Side-chain swaps in a minibinder against a YqaJ recombinase domain

The target is a YqaJ viral recombinase domain-containing protein.

Target sequence: MISDHDRSYYIGASDTQYVVGNWSTYSFERWYLTKVGMDRMSYSNDAMKAGTAYEHRILESLNLDGLEMDRQVIHGRLRVNLDGNTKDTIYEVKTYMFGKRFKPSKAYWEQVQVEMYATGLRKAFIVAYALQEDDYRNFYRKIEADRISFHPIDYDDEFITKMYLPRLELIIRCLDDGRFPREAV

Starting binder, 69 residues: MESEEEKEKRIEELIENFFEYAGRMRRRTVRKVAESGSEESAKKYLKFFLQILKIALRVLLRDLKEVLR

Here is the predicted structure of the unmutated complex.
Amino acid sequence: MISDHDRSYYIGASDTQYVVGNWSTYSFERWYLTKVGMDRMSYSNDAMKAGTAYEHRILESLNLDGLEMDRQVIHGRLRVNLDGNTKDTIYEVKTYMFGKRFKPSKAYWEQVQVEMYATGLRKAFIVAYALQEDDYRNFYRKIEADRISFHPIDYDDEFITKMYLPRLELIIRCLDDGRFPREAV
Amino acid sequence: MESEEEKEKRIEELIENFFEYAGRMRRRTVRKVAESGSEESAKKYLKFFLQILKIALRVLLRDLKEVLR
Repeated sequence: MISDHDRSYYIGASDTQYVVGNWSTYSFERWYLTKVGMDRMSYSNDAMKAGTAYEHRILESLNLDGLEMDRQVIHGRLRVNLDGNTKDTIYEVKTYMFGKRFKPSKAYWEQVQVEMYATGLRKAFIVAYALQEDDYRNFYRKIEADRISFHPIDYDDEFITKMYLPRLELIIRCLDDGRFPREAV
Repeated sequence: MESEEEKEKRIEELIENFFEYAGRMRRRTVRKVAESGSEESAKKYLKFFLQILKIALRVLLRDLKEVLR
């Protein structure tokens, strides 16, 4: 129904929460409409641009040998955009408020799982950077190494094979057949 | 702080986006029906279009609720 060159044709690793979540929610329905041709993304662009620029600077500060940024990998219907990677490792950047304790959320963990699945890489870190109030006012501030933490994410084959892939395949068939998905009962 | 004029503009954009999307999906559905070659397939595409409209309306109403809050 939609072209394979259409941005809405592919499913991203950041979409995993919709694939494995409740298909009857407003959030899922809004997301699914975008996959069927609704292009409304007007409410999130400025904050995302700022976050993307900061992600690049955080990754560069790590001085990793062979670092690539913004690599896109196509795997079937998946289009995965990596924040950073080396030959064998994925680096996914997340920012959080300084003074809080960072713990990878379920949604972040799920995203990284799908990134590892789609790329074939099996080593991954969430690179967490603590933002202070002043950082929100000036995105050119120096990246502070003591605010960076690395959080390893282990590949969970059971999540991929038993939870993610069955639901992903059903969503793909529904997109191709022109129907809305329903959870299996 | 949002003026009445700014709120009216947001409401207009939401409603315009709904009709633009509905129009695009209608044209796509007409194309699929014309290509279908059978009544059964044509009914499937029309049913999907109606489901799209129903859900898109539900999303619009939720978005309007947020604007009117």

All structures and binding effects here are predicted by computation, and none is measured.

Problem 1. Would the binder's Asp63Tyr variant be a stronger or a weaker candidate than the starting design?

Solution. Far weaker, the prediction says. Asp63, on the binder's second helix, hydrogen-bonds to target Tyr26 and forms a salt bridge with target Arg30. With tyrosine there, the complex has no reliable arrangement. A bulky neutral ring probably cannot replace a small carboxylate serving both partners. The start remains the working design.

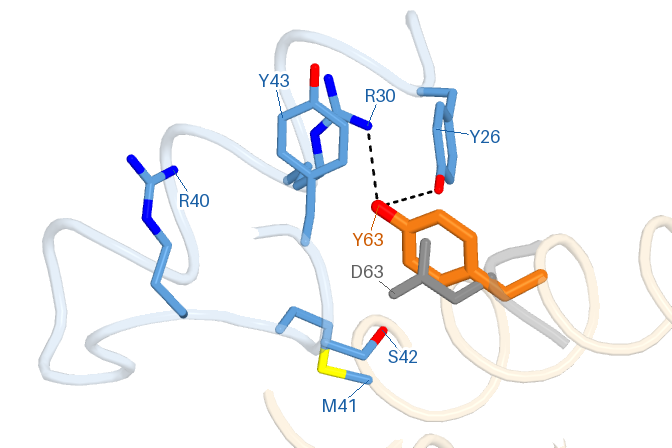
Asp63Tyr near target Tyr26 and Arg30, with the old side chain gray, the new one orange and target residues blue. In every panel, a dashed line is a polar contact in that particular model; only those that persist from model to model count as bonds in the text.

Problem 2. Claim: Lys32Asp, in the first helix, makes a better binder than the working design. Agree or disagree?

Solution. Disagree; predicted binding is about equal. Lys32 rests against target Met1, while aspartate finds no lasting partner, and binder Phe48 also lets go of Met1. These contacts with the start of the target chain seem dispensable. Lys32 stays.

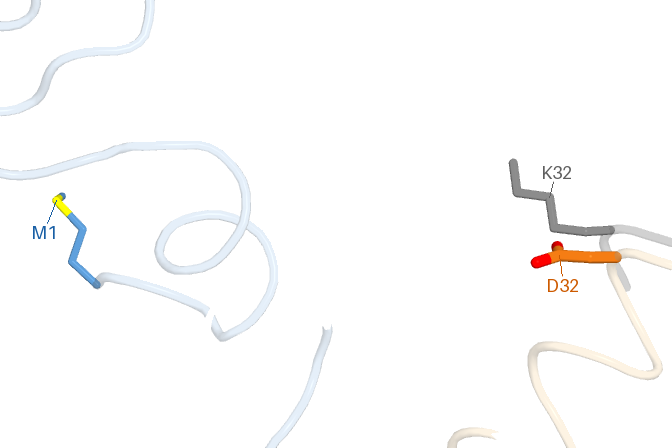
Lys32Asp beside target Met1.

Problem 3. With Leu14Ala and Asp63Lys together, does the binder hold the target more tightly?

Solution. No; modelled binding is much weaker. Leu14, in the first helix, has no regular contact with the target, though alanine could loosen the binder's own core. Lys63 puts a positive charge where aspartate pairs with target Arg30, which may cause repulsion. The variant cannot be placed with confidence, and this step cannot divide the blame. Neither swap is kept.

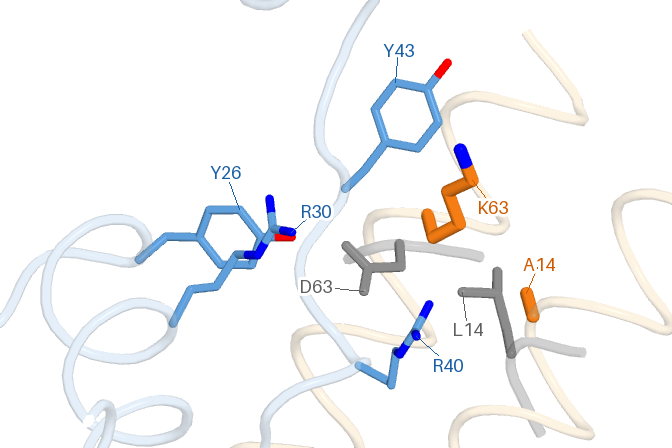
The Leu14Ala and Asp63Lys step, with target Tyr26, Arg30, Arg40 and Tyr43.

Problem 4. Would Tyr21Ala with Phe48Gln be a gain or a loss for binding?

Solution. A predicted loss. Tyr21, in the first helix, covers target Leu33, Gly37 and Met38; alanine reaches only Met38. Phe48, in the second, lies against target Met1, Val36 and the loop from Gly178 to Phe180. Glutamine retains Gly178 and hydrogen-bonds to the backbone of target Asp177.

Elsewhere, binder Met25 and Ala56 pick up target Met38 and Leu33, while binder Tyr45 and Gln51 leave target Met1 and Phe180. The new contacts apparently cannot repay the surface that the rings bury, though neither swap is tested alone here. Both rings stay.

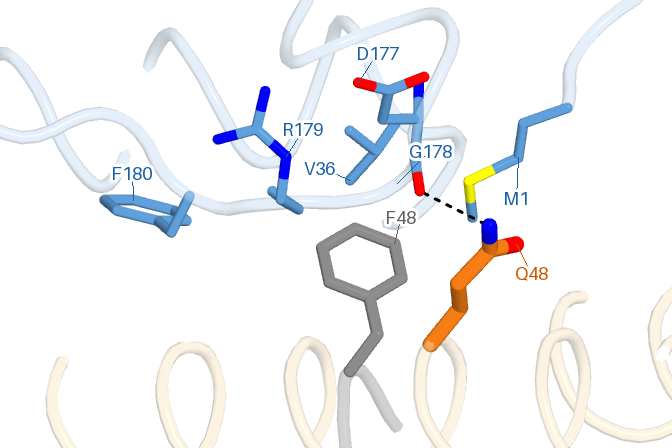
Phe48Gln near target Val36 and the Asp177 to Phe180 loop.

Problem 5. Is this binder improved by Arg62Lys, in the second helix?

Solution. It appears not; computed binding worsens. Both side chains lie against target Tyr26, but with lysine, binder Met25 loses target Val36. Since the charge is unchanged, shape may be what matters: arginine's flat guanidinium group can cover an aromatic ring better than lysine's amine. Arg62 is retained.

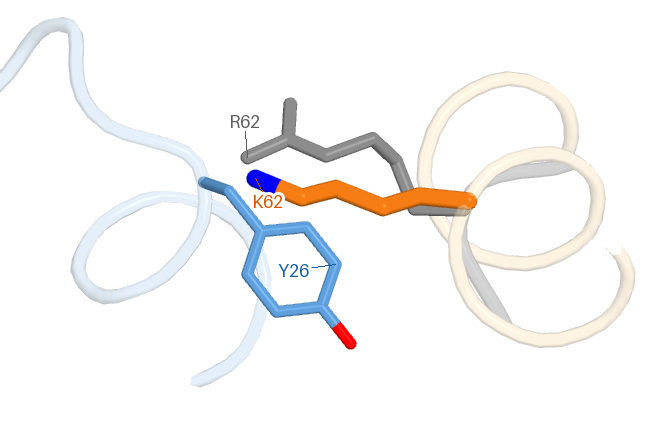
Arg62Lys against target Tyr26.

Problem 6. Indicate whether Ile55Lys raises, lowers or preserves binding.

Solution. It lowers predicted binding. Ile55, in the second helix, nestles against target Glu29, Leu33 and Phe180. Lysine still touches Leu33 and Phe180 and even forms a salt bridge with Glu29. Yet binder Arg58 already pairs with that glutamate, and a flexible charged chain is probably a poor filler for this largely nonpolar site. The swap is dropped.

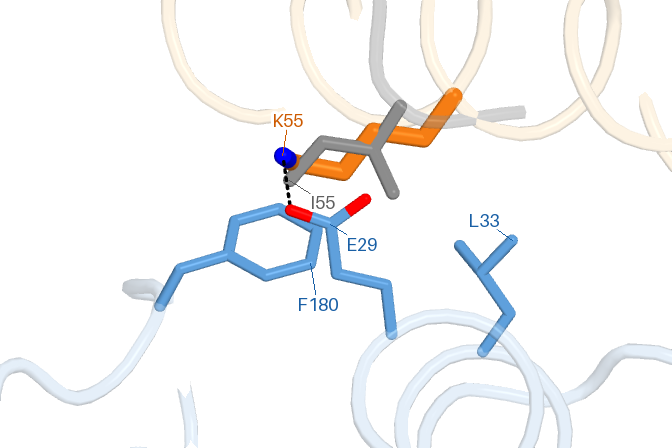
Ile55Lys among target Glu29, Leu33 and Phe180.

Problem 7. Would the Asn17Leu variant be a stronger or a weaker candidate?

Solution. Weaker, it seems from the model. Asn17, in the first helix, has no persistent target contact, yet leucine leaves the binder's placement uncertain. The contacts do not explain this, although the position may prefer a polar side chain. The working design is unchanged.

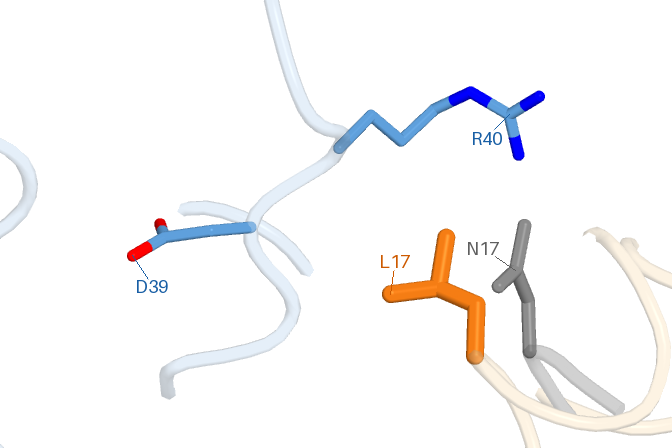
Asn17Leu near target Asp39 and Arg40.

Problem 8. Claim: Ile55Leu makes a better binder. Agree or disagree?

Solution. Disagree; it is expected to bind worse. Isoleucine fits against target Glu29, Leu33 and Phe180, whereas leucine yields no dependable complex. The two are equally large and similarly greasy, but leucine branches one carbon farther from the backbone, so the site may be selecting for shape. Leucine is set aside.

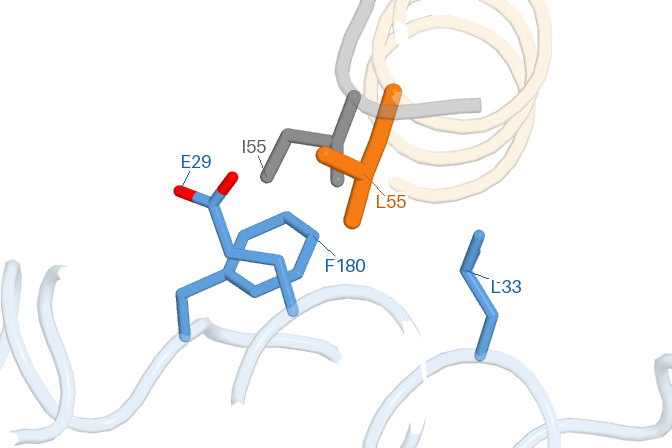
Ile55Leu with target Glu29, Leu33 and Phe180.

Problem 9. Does the Leu53Val variant bind more tightly than the working design?

Solution. Yes, it is predicted to. Neither residue at this second-helix position stays in touch with the target. Binder Met25 and Ile52 actually lose target Val36, and binder Tyr45 loses target Met1, so the contacts offer no explanation. A smaller side chain may let the binder's helices settle differently. Val53 enters the working design.

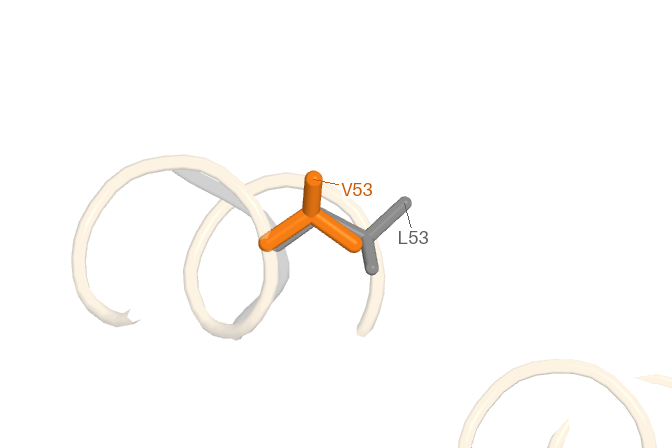
Leu53Val, with no target residue close enough to draw.

Problem 10. Would Glu13Ala, in the first helix, be a gain or a loss?

Solution. A large computed loss. Glu13 only grazes target Met41, yet with alanine no convincing complex emerges. So faint a contact hardly accounts for the result. The glutamate might support the binder's own helix or its charge balance, and it stays.

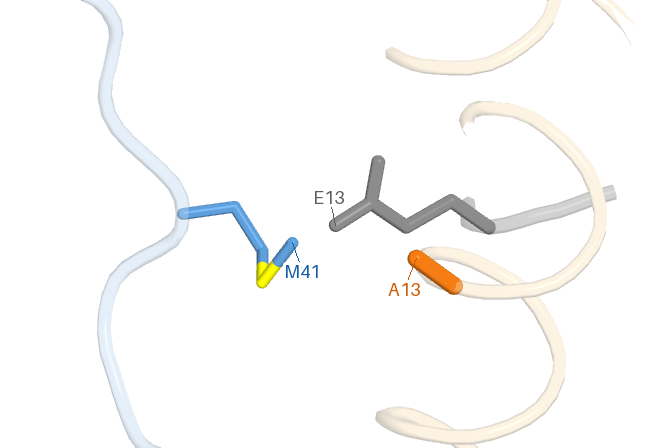
Glu13Ala near target Met41.

Problem 11. Is this binder improved by Tyr21Leu?

Solution. It appears not; predicted binding declines. Tyrosine lies across target Leu33, Gly37 and Met38, while leucine just brushes Leu33 and Gly37. Binder Arg28 gains a hydrogen bond to the backbone of target Val36, apparently too little compensation. This swap isolates position 21 and suggests that the patch needs the reach and breadth of a ring. Tyr21 is kept.

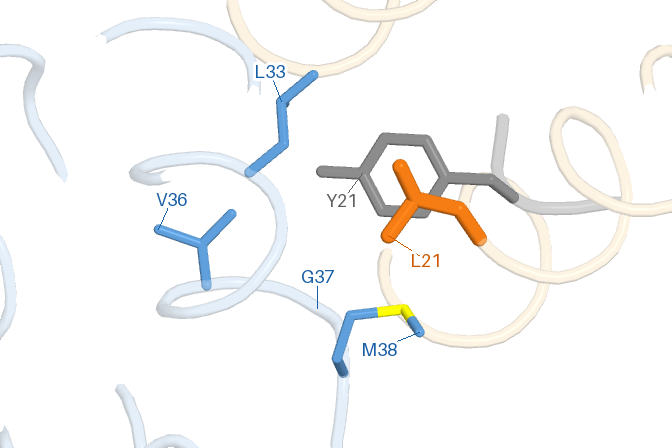
Tyr21Leu beside target Leu33, Val36, Gly37 and Met38.

Problem 12. Indicate whether Ala56Met with Arg62Glu, both in the second helix, raises, lowers or preserves binding.

Solution. The pair sharply lowers modelled binding. Ala56 lightly touches target Leu33 and Met38, and Arg62 leans on target Tyr26; after the swaps, the binder has no well-defined position. Glutamate removes the guanidinium group and adds negative charge beside binder Asp63, while methionine might fit poorly. Either could be responsible, and both are discarded.

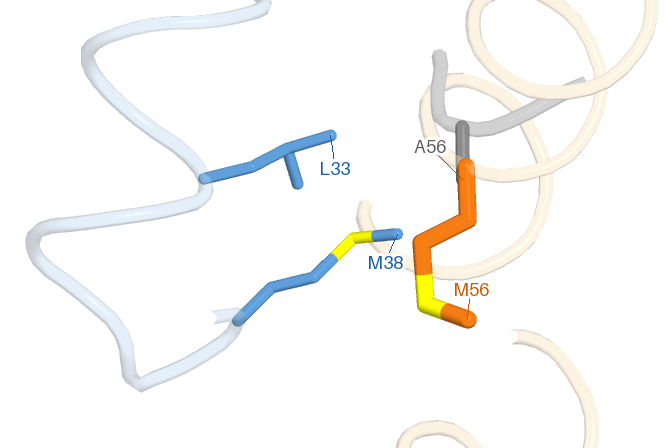
Ala56Met near target Leu33 and Met38.

Problem 13. Would the Ile55Val variant be a stronger or a weaker candidate?

Solution. Stronger, according to the prediction. Valine keeps isoleucine's contacts with target Glu29, Leu33 and Phe180. Like isoleucine, and unlike leucine or lysine, it branches at the beta carbon. A reasonable inference is that the site prefers bulk close to the backbone, and that one carbon fewer eases the fit. Val55 joins Val53 in the working design.

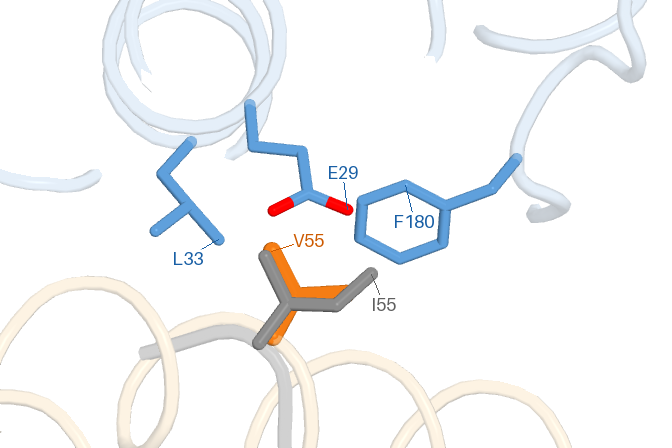
Ile55Val against target Glu29, Leu33 and Phe180.

Problem 14. Claim: Phe48Tyr makes a better binder. Agree or disagree?

Solution. Disagree; it is predicted to bind far worse. Phenylalanine spans target Met1, Val36, Gly178, Arg179 and Phe180, whereas tyrosine touches only Asp177 and Arg179. Binder Tyr21 gains target Val36, and binder Arg28 hydrogen-bonds to the backbone of target Leu175 and Asp176. Meanwhile, binder Arg24 loses a salt bridge to target Asp39, and binder Ile52 and Asp63 stop packing against target Phe180 and Tyr26, respectively.

The added hydroxyl seems to displace the ring and shift the whole binder. Glutamine here also abandons Val36 and Phe180, consistent with a site that disfavors polar groups. Phe48 remains.

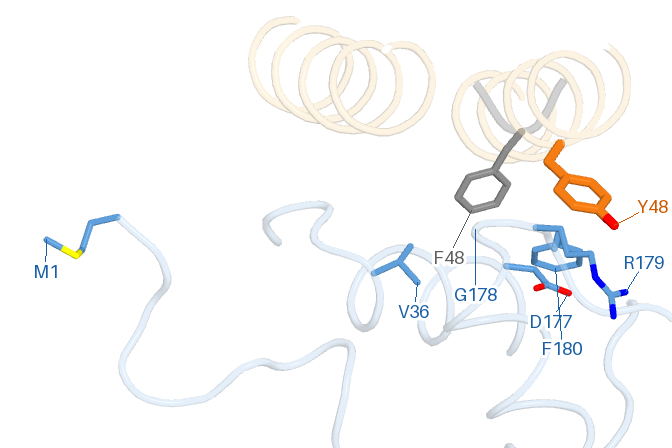
Phe48Tyr near target Val36 and the Asp177 to Phe180 loop.

Problem 15. With Asn17Asp and Ala56Lys together, does the binder hold the target more tightly?

Solution. Yes, computed binding is tighter. Asn17 skims target Met41 in the working design, while aspartate has no stable partner. Lys56 packs against target Leu33, which alanine hardly reaches, presumably using the hydrocarbon part of its chain. Binder Tyr21 gains a hydrogen bond to the backbone of Leu33 but leaves target Met38. Binder Met25 gains target Gly37, and binder Val59 leaves target Arg30. A closer grip around Leu33 may explain the gain, but neither swap can be credited alone. Both are kept.

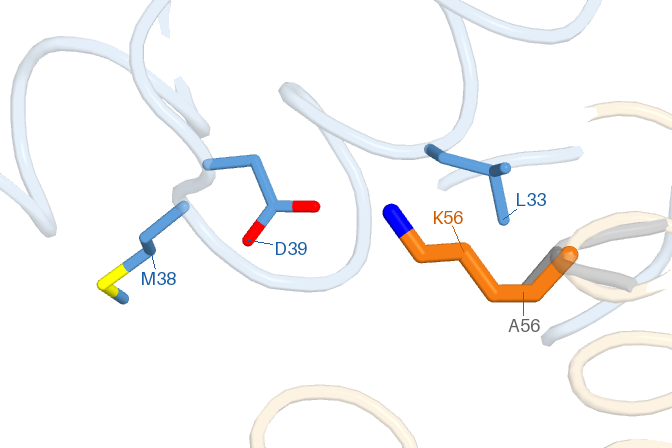
Ala56Lys near target Leu33, Met38 and Asp39.

The best design overall carries Asn17Asp, Leu53Val, Ile55Val and Ala56Lys. It is predicted to bind far better than the start, with a confidently modelled interface.

Final sequence: MESEEEKEKRIEELIEDFFEYAGRMRRRTVRKVAESGSEESAKKYLKFFLQIVKVKLRVLLRDLKEVLR

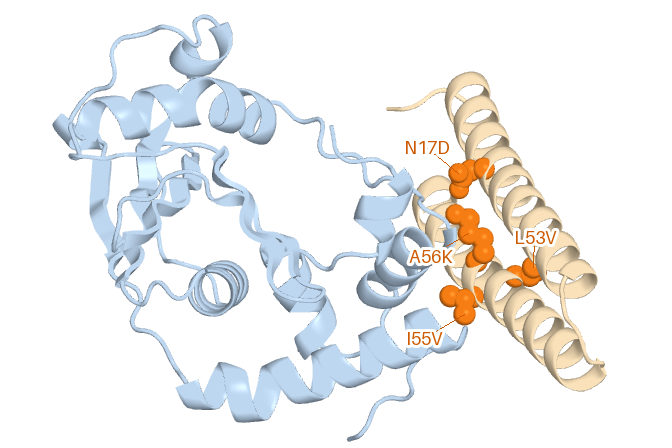
The final complex, with the target pale blue, the binder pale orange and the side chains changed from the start as orange spheres.

What does this target want? The predictions favor close nonpolar packing on its Leu33, Val36 and Phe180. On the binder, that means phenylalanine at 48, a compact beta-branched residue at 55 and tyrosine at 21, supported by Met25, Gln51, Ile52 and Val59. They also favor Val53 away from the interface, and Lys56 when paired with Asp17.

Around this center, binder Arg24 and Arg58 pair with target Asp39 and Glu29, binder Arg28 bonds to the backbone of target Val36, and binder Arg62 and Asp63 hold target Tyr26. The predictions argue against polar groups at 48, leucine or lysine at 55, smaller side chains at 21, and replacing Arg62 or Asp63. Even Glu13Ala and Asn17Leu, at positions with little target contact, are expected to cost binding.